The target is a PPC domain-containing protein from Gammaproteobacteria; the sequence shown may be only one domain of it.

Target sequence: MKLHNICKSVCLFLLLSPAGFAAGRHINVEFDRGQSSVHYSGEVRGNDYDVYTFSARKGQKVQAVISAGGVYGYLFGPGISDSVSLDKYSPDVDGDGMYILPESGKYELRVLQTRNDARRNKVKKYDIDILVK

Starting minibinder, 77 residues: QEEEEISEEELSRILEFLGVYEDMDDEDLAEAREVFSDASPEFIELAEKGYDDMTPDQRKRFRRLRYRFMRDLVLPV

Computed backbone of the complex, before any changes:
């Protein structure tokens, strides 16, 4: 009699299903020749979040402008111990709204909503402009 | 320790200022209360005052405190 084994297998698969991760995008940021900024559109759905990746050198400046309320951008990468918010109230941006990168390497900009909005399965459309100079 | 707990009215004003919580249930409020459990009277005063009316030093401190609280509401643990 193998009833217990069947239950355990089904429960394990259901617990491991990454439905919340399947909707998020991974975008390698690409600039047109001679440009230092680029525009993307997307959606934040539930717990999913978009990841924008770029490589940059120590001392370059980054800005991201998101055109939606309740959608936030957090930067991760080398030399960042936790995260850097890229909004106008960030403690890490200068007077021009720019963050100076502490190390050379690959960075991730995560675009997401609050956990409260995510738990309520909200869907928010956004536009983002990313500047690396 | 019980006198240091943020009041429901104070918590509501902070959340309204942050523009984050329009349809919170009791679990959402409990989580927010935990996040803001050590919010200083200064932070509450600054949130009510408004960013445009802050001095440069107040803006710097407010931005650091705001980042900490918003990070805890947005990023997964």
């Amino acid at each position: 009699m193998k009833l217990h084994n069947i239950c355990k297998s089904v429960c394990l698969f259901l617990l491991l299903s990454p439905a919340g991760f399947a909707a998020g995008r991974h975008i390698n940021v690409e600039f047109d020749r001679g440009q230092s900024s680029v525009h993307y559109s997307g959606e934040v759905r539930g717990n999913d979040y978009d990841v924008y990746t770029f490589s940059a050198r120590k001392g370059q400046k980054v800005q991201a402008v998101i055109s939606a309320g309740g959608v936030y951008g957090y930067l991760f990468g080398p030399g960042i111990s936790d995260s850097v918010s890229l909004d106008k109230y960030s403690p890490d941006v200068d007077g021009d709204g720019m963050y100076i990168l502490p190390e050379s390497g690959k960075y991730e900009l995560r675009v997401l909503q609050t956990r409260n909005d995510a738990r309520r399965n909200k869907v928010k459309k956004y536009d983002i402009d990313i500047l690396v100079k | 320790q019980e006198e240091e707990e943020i009041s429901e009215e104070e918590l509501s004003r902070i959340l309204e200022f942050l523009g984050v919580y329009e349809d919170m249930d009791d679990e959402d409020l409990a989580e927010a209360r935990e996040v803001f459990s050590d919010a200083s009277p200064e932070f509450i005063e600054l949130a009510e005052k408004g960013y445009d009316d802050m001095t440069p030093d107040q803006r710097k401190r407010f931005r650091r405190l705001r980042y900490r609280f918003m990070r805890d509401l947005v990023l997964p643990v």

The structures here are computed, and so is the direction of every change in binding; no measurement has confirmed either.

The first mutant carries three substitutions: E31M, Y67K and V74L. In the binder's second helix, E31 forms a salt bridge with the target's R115. In the last helix, Y67 lies against the target's Y74, S83, S85 and P91 and hydrogen-bonds to S83, while V74 sits among the target's Y72, Y74, L112 and T114. The E31M, Y67K, V74L variant binds the target worse, probably, so the start remains the current lead. M31 still touches R115 but has no charge to pair with it. K67 finds a salt bridge with the target's D92 but gives up the contacts with Y74 and S85. L74 keeps its neighbours and adds Q113. The lost charge pair and the lost tyrosine contacts may both matter, but the trio can't be split.

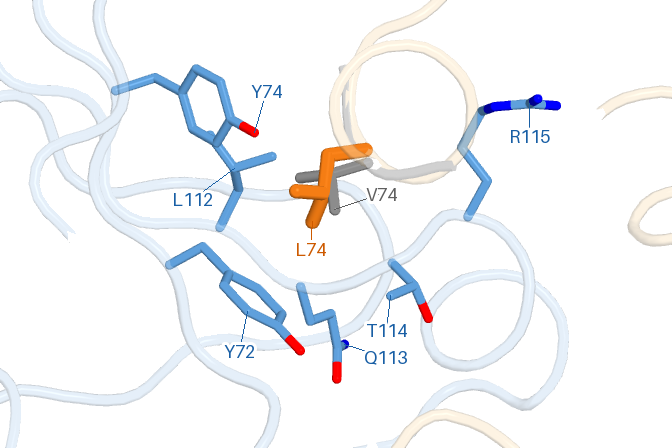
V74L with the target's Y72, Y74, L112 and R115; the old side chain is gray, the new one orange and the target's residues blue. Throughout, dashed lines are the polar contacts of just the one model drawn; the text follows the consensus of the predictions, so the two can differ.

The next mutant makes M24D, Y67V and R71Y on the start. M24, in the loop before the second helix, only brushes the target's N116 and R120. Y67 has the contacts just described, and R71, one helical turn further on, forms a salt bridge with the target's D82. Annotation for M24D, Y67V, R71Y: probably a worse binder. The current lead is unchanged. V67 keeps only P91, and neither D24 nor Y71 holds a steady contact. Valine can't hydrogen-bond through its side chain and tyrosine can't replace arginine's positive charge, a likely but unseparated pair of losses.

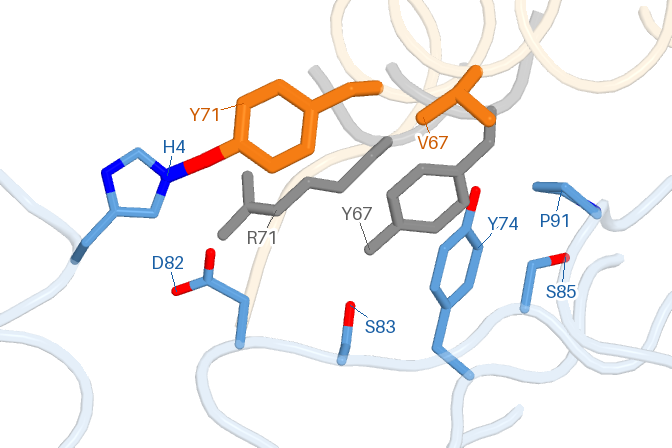
Y67V and R71Y, with the target's Y74, D82, S83, S85 and P91.

R66E is a single substitution in the last helix. R66 forms a salt bridge with the target's D87 and lies against Y89. If R66E were made, binding of this binder to the target would probably be badly compromised, and the start stays in place. E66 has no steady contact with the target, and nearby contacts from D25, Y51 and R63 thin out too. The likely reason is charge: a glutamate here would face the target's negative D87.

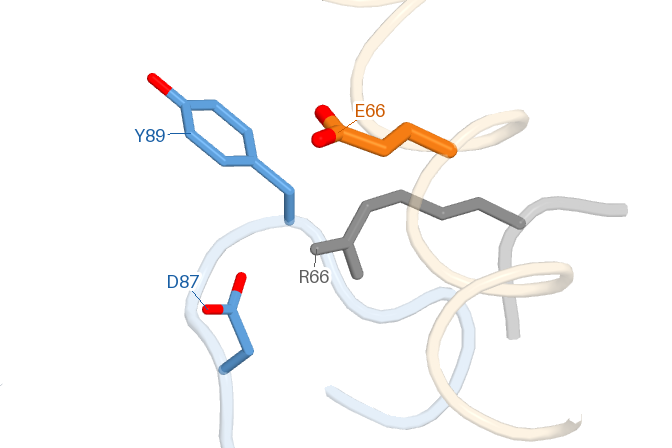
R66E beside the target's D87 and Y89.

D28E lengthens an acid in the second helix without changing its charge. D28 touches the target's N116 and forms salt bridges with R119 and R120. With D28E, the overall complex seems about as tightly bound, by prediction, and the substitution isn't carried forward. E28 keeps N116 and the salt bridge with R120 but loses the one with R119, and D25 loses its own salt bridge with R120. Keeping the negative charge is probably what limits the damage.

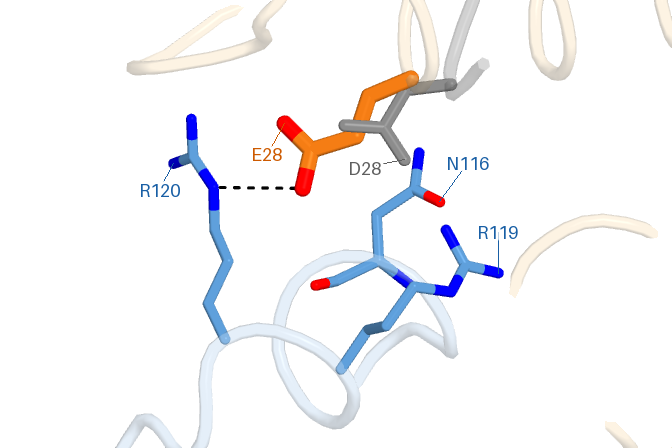
D28E with the target's N116, R119 and R120.

The next mutant combines D25E, R63T and L75Y. D25 forms a salt bridge with the target's R120 from the loop before helix two. R63, in the last helix, touches Y89, S90 and P91, and its side chain hydrogen-bonds to the backbone of S90. L75, in the tail, sits against Y74, F76 and L112, and its backbone hydrogen-bonds to R115. The D25E, R63T, L75Y variant binds the target much worse, probably; the current lead holds. E25 keeps its salt bridge. T63 loses S90 altogether, and Y75 loses Y74 and the backbone bond to R115. The shorter threonine probably can't reach as far as arginine, but its share of the loss is unknown.

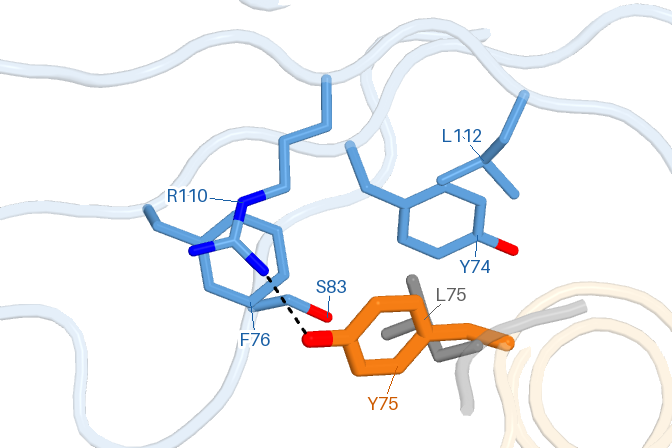
L75Y near the target's Y74, F76 and L112.

V74T is a single change near the end of the last helix, where V74 sits among the target's Y72, Y74, L112 and T114. Annotation for V74T: probably a better binder. It becomes the current lead. T74 keeps all four neighbours, and the backbone of M70 gains a hydrogen bond to the target's Y74. Threonine is close to valine in size but polar, which may suit a pocket edged by tyrosines and a threonine.

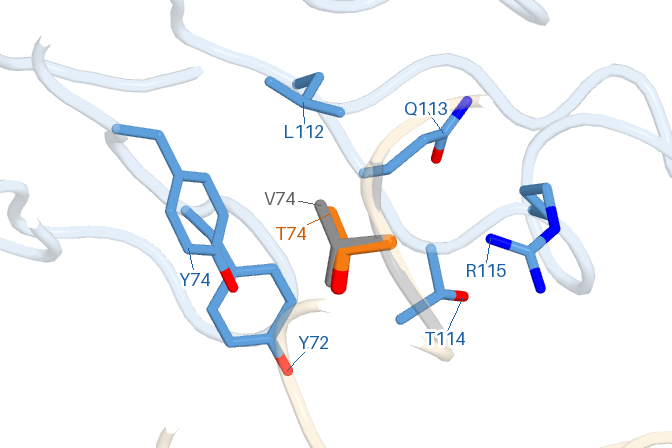
V74T among the target's Y72, Y74, L112 and T114.

On that lead, the next mutant makes L18V, D28N and Y51F. L18, in the first helix, just reaches the target's Y72; D28 holds N116, R119 and R120 as before; Y51, in a loop, lies against Y89. If L18V, D28N and Y51F were made, binding of this binder to the target would probably be compromised. The V74T design remains the lead. F51 keeps Y89, and V18 loses its slight contact. N28 hydrogen-bonds to the target's T114 and D117 but loses both salt bridges, as expected for a side chain without charge. That loss is a plausible cause, though not an isolated one.

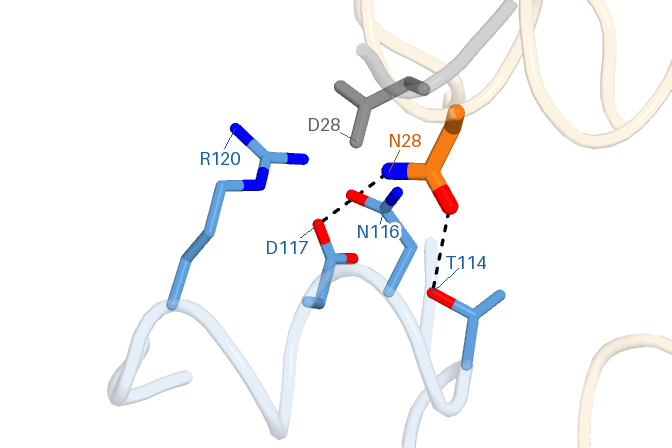
D28N with the target's T114, N116, D117 and R120, the old binder laid onto the new pose.

D25S is tried alone. D25 forms a salt bridge with the target's R120. With D25S, the overall complex seems more loosely bound, by prediction, and the lead doesn't change. S25 has no steady contact. Next to it, D23 loses its links to R120 and K122, and M24 leaves N116, although D28 picks up a salt bridge with K122. Serine has no charge to offer the arginine, which may be why this stretch lets go.

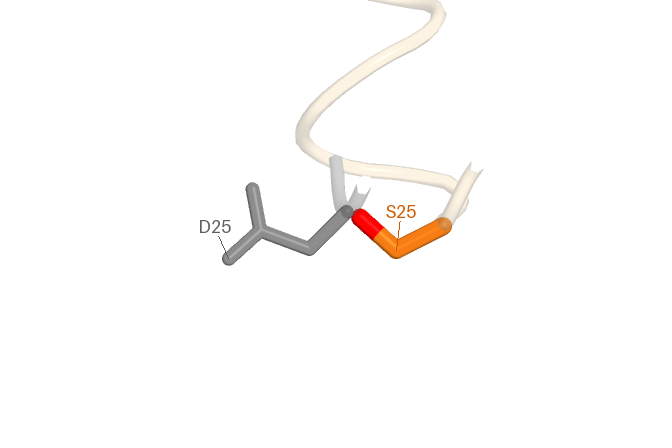
D25S, the old binder laid onto the new pose, with no target residue close enough to draw.

The following mutant carries V20I, R64E and Y67D. V20, in the loop after the first helix, touches the target's T114; R64 only skims P91; Y67 has its broad contact with Y74, S83, S85 and P91. The V20I, R64E, Y67D variant binds the target worse, probably, so it isn't kept. I20 and E64 make only slight contacts, and D67 keeps P91 alone. A small, charged aspartate can't replace tyrosine's aromatic surface, a likely part of the loss.

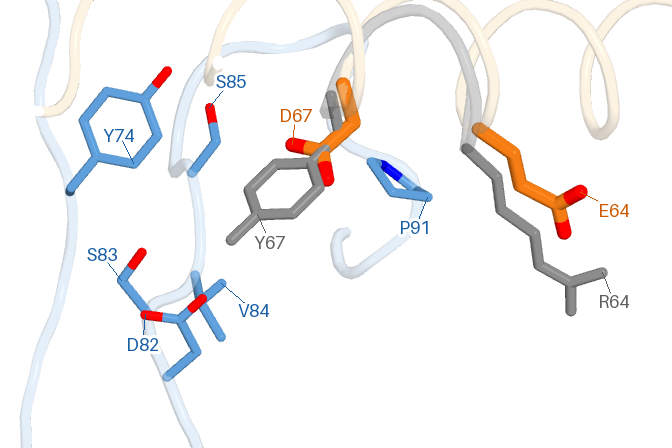
Y67D and R64E, with the target's Y74, S83, S85 and P91.

R66H revisits the position facing the target's D87 and Y89, where R66 has a salt bridge with the first and lies against the second. Annotation for R66H: probably a neutral change. The current lead is kept. H66 gives up the salt bridge but stays on Y89, where F62 joins it. Unlike glutamate, histidine brings no negative charge towards D87, and its aromatic ring probably suits the tyrosine.

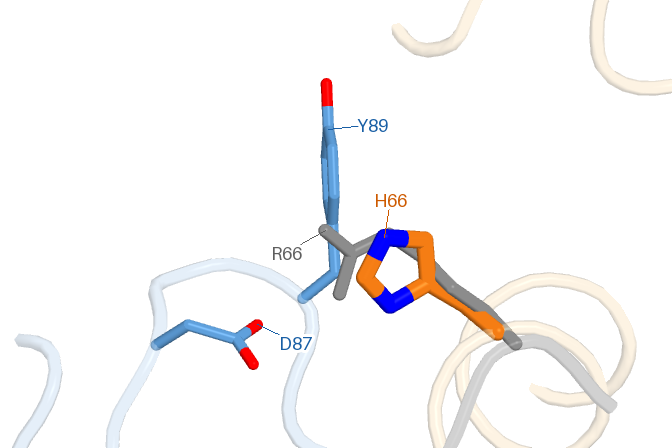
R66H beside the target's D87 and Y89.

Three substitutions in the last helix come next: R64V, L73D and T74Y. R64 skims P91, the backbone of L73 hydrogen-bonds with the backbone of the target's R115, and T74 sits among Y72, Y74, L112 and T114. If R64V, L73D and T74Y were made, binding of this binder to the target would probably be badly compromised, and the lead stands. The model doesn't settle on a reliable placement, so there are no new contacts to read. Tyrosine is much bulkier than threonine, and crowding at 74 is one possible reason.

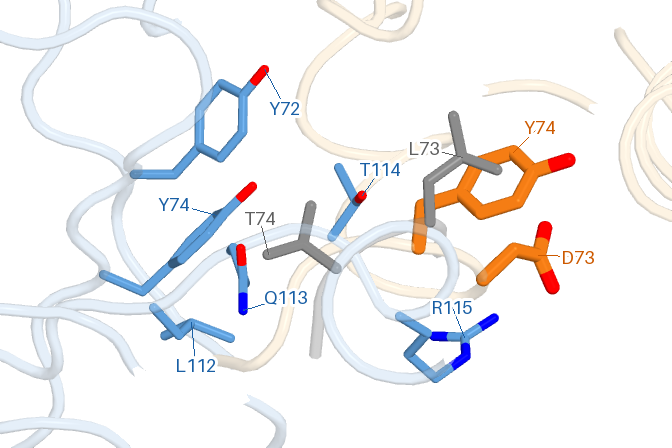
T74Y and L73D laid onto the earlier design's pose, with the target's Y72, Y74, L112 and R115.

The next mutant combines D25S, V35I and R66H. D25 pairs with the target's R120 and R66 with D87, while V35, in the second helix, has no steady target contact. With D25S, V35I and R66H, the overall complex seems more tightly bound, by prediction, and this becomes the current lead. S25 and I35 only graze R120 and R115, and H66 rests on Y89 with F62. Here D23 keeps the contacts it lost with D25S alone, which may be why serine is tolerated. V35I is never tested by itself, so its share is unknown.

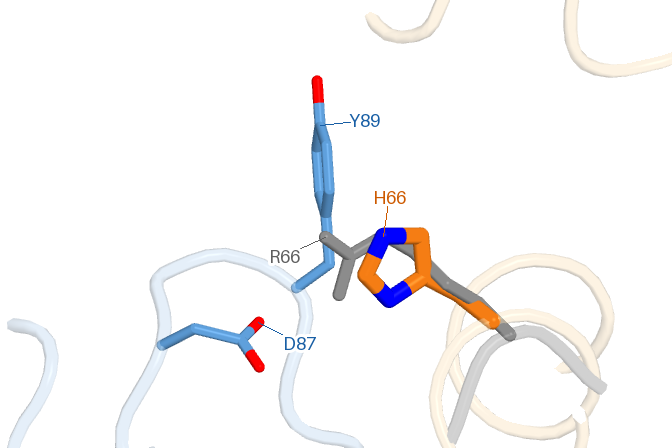
R66H beside the target's D87 and Y89, in the mutant that also carries D25S and V35I.

On the new lead, Y67S, R71K and D72G are made together. Y67 touches Y74, S85 and P91 and hydrogen-bonds to S83; R71 has its salt bridge with D82; the backbone of D72 hydrogen-bonds to R115. The Y67S, R71K, D72G variant binds the target much worse, probably, and is dropped. S67 keeps only P91. K71 turns from D82 to Y74 and the backbone of S83, and G72 keeps its backbone bond. Serine's small side chain probably leaves much of the tyrosine's contact area empty.

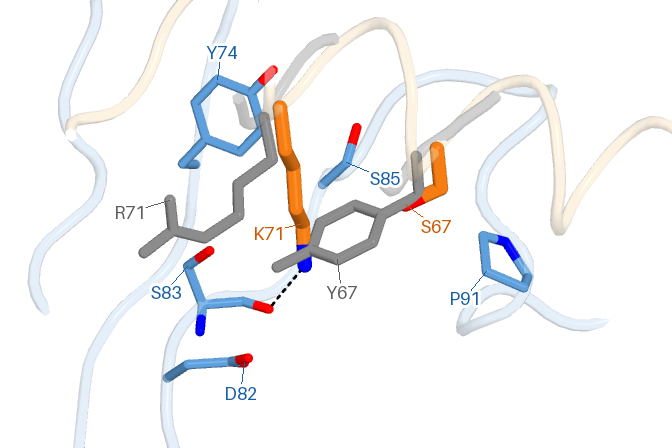
R71K and Y67S, with the target's Y74, D82, S83, S85 and P91.

R33K swaps one positive side chain for another in the second helix, at a residue with no steady target contact. Annotation for R33K: probably a much worse binder. The current lead is retained. K33 doesn't touch the target either, and the only listed change is a new hydrogen bond from Y67 to the target's D82. The contacts don't explain so large a predicted loss.

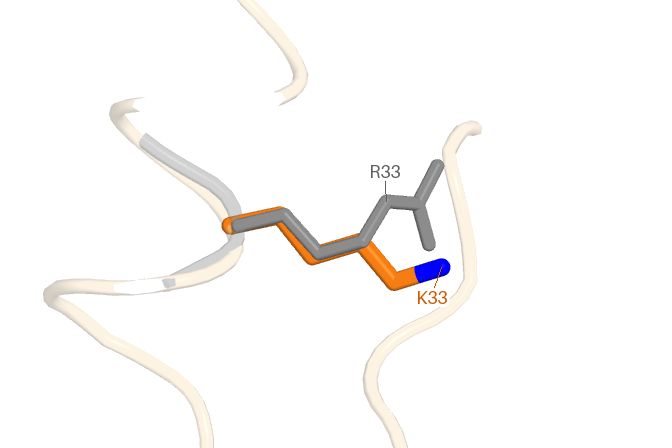
R33K, with no target residue close enough to draw.

R33K returns alongside Y67S and R71K. As before, R33 is away from the target, Y67 covers Y74, S85 and P91, and R71 pairs with D82. If R33K, Y67S and R71K were made, binding of this binder to the target would probably be compromised, and the lead is unchanged. S67 again keeps only P91, while K71 hydrogen-bonds to S83 rather than pairing with D82. Losing the tyrosine probably hurts again, yet the predicted drop is smaller than for R33K alone, which the contacts don't explain.

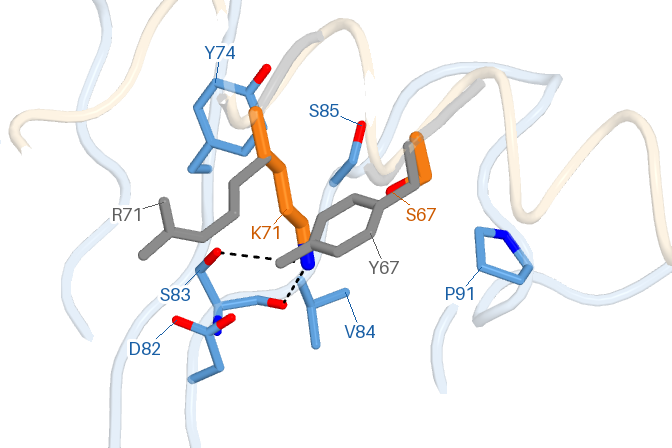
R71K and Y67S, with the target's Y74, D82, S83, S85 and P91.

D72G is now tried alone. The backbone of D72 hydrogen-bonds to the target's R115. With D72G, the overall complex seems about as tightly bound, by prediction, and the current lead stays. G72 makes the same bond, T74 gains a hydrogen bond to the target's Y74, and L75 loses L112. Since the contact comes from the backbone, the aspartate side chain is probably dispensable.

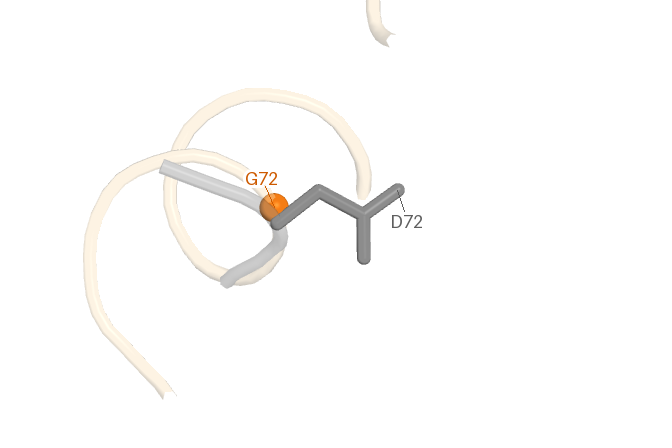
D72G, with no target residue close enough to draw.

The next mutant makes E22R, M24L and L73K. E22 skims the target's N116 and K122, M24 touches N116, and L73 pairs backbone to backbone with R115. The E22R, M24L, L73K variant binds the target much worse, probably, and isn't adopted. K73 keeps the backbone pairing, but R22 and L24 have no steady contact, the binder shifts on the target, and D28 loses N116 and R119. E22R puts a positive charge into a loop facing a basic patch, a possible cause among three changes.

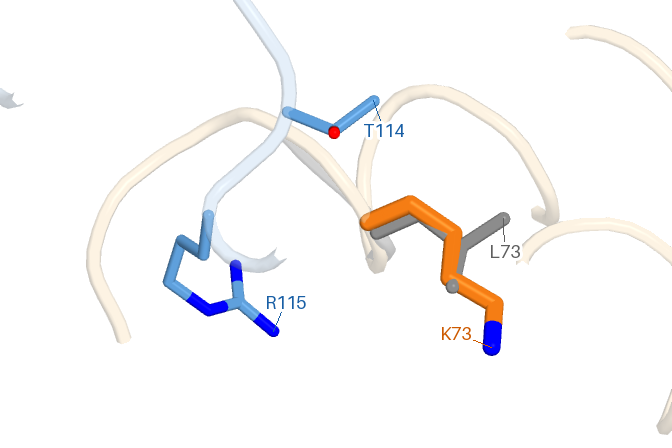
L73K with the target's T114 and R115.

Y67S is made alone. Y67 lies against the target's Y74, S85 and P91 and hydrogen-bonds to S83. Annotation for Y67S: probably a worse binder. The lead doesn't move. S67 keeps only P91. R71 now hydrogen-bonds to S83, but R63 loses P91 and T74 loses Y72. The likely reason is the lost aromatic surface, this time with no other substitution to share the blame.

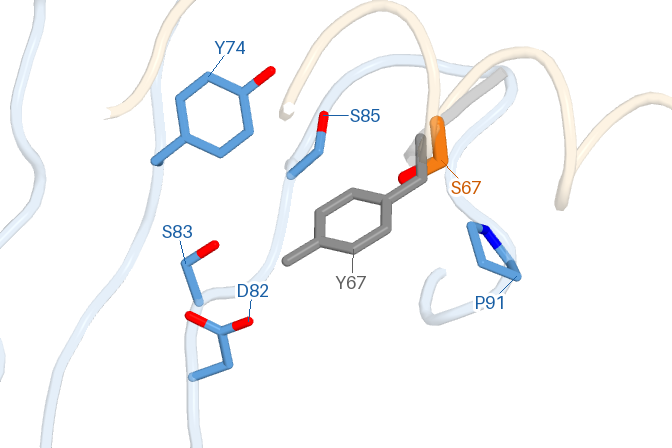
Y67S with the target's Y74, D82, S83, S85 and P91.

L73I keeps a greasy side chain of the same size but a different shape. L73 pairs backbone to backbone with the target's R115. If L73I were made, binding of this binder to the target would probably be badly compromised, and the current lead stays. I73 keeps that pairing and even touches T114, but D23 loses its bond to R120, M24 leaves N116 and D28 loses R119. Why a change at 73 should loosen that distant edge isn't clear from the contacts.

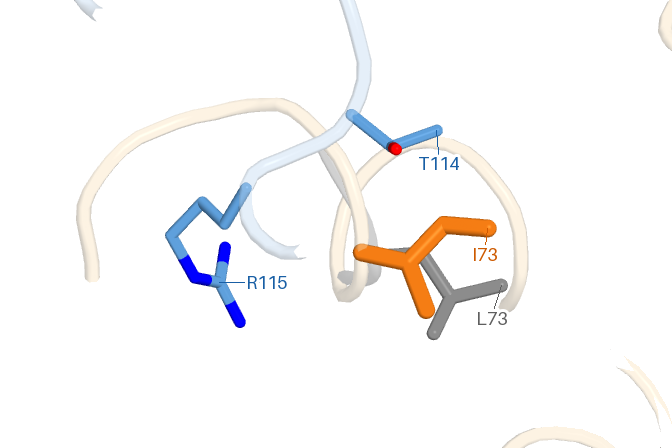
L73I with the target's T114 and R115.

The best design overall is therefore the start with D25S, V35I, R66H and V74T, predicted to bind far better than the start itself.

Final design: QEEEEISEEELSRILEFLGVYEDMSDEDLAEAREIFSDASPEFIELAEKGYDDMTPDQRKRFRRLHYRFMRDLTLPV

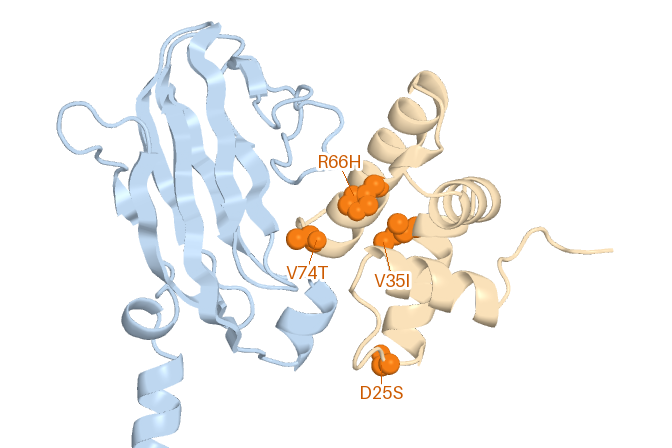
The whole final complex, target pale blue and binder pale orange, with the side chains that differ from the start as orange spheres.

The predictions favor a binder that meets this target's basic patch, R115, R119, R120 and K122, with acids. D23, D28 and E31 do that in the final design. At 28, glutamate serves about as well as aspartate, while asparagine appears only in a losing trio. D25 is less clear: serine looks worse alone but is part of the best design.

Position 67 wants tyrosine, for its broad contact with Y74, S85 and P91 and its hydrogen bonds to S83. Serine alone looks worse, and lysine, valine and aspartate all sit in losing mutants. Position 66, by D87 and Y89, accepts arginine or histidine, but glutamate is best avoided. R71 pairs with D82, though its replacements were only tried in company.

Position 74 favors a small, polar threonine over valine; leucine and tyrosine appear only in losing combinations. L73 and R33 are best left alone, even though their side chains make no steady contact with the target in the final design. At 72 the backbone does the work, so the side chain is free to change. R63 and L75 make broad contacts worth keeping, but they were only changed together, so their separate weights remain unknown.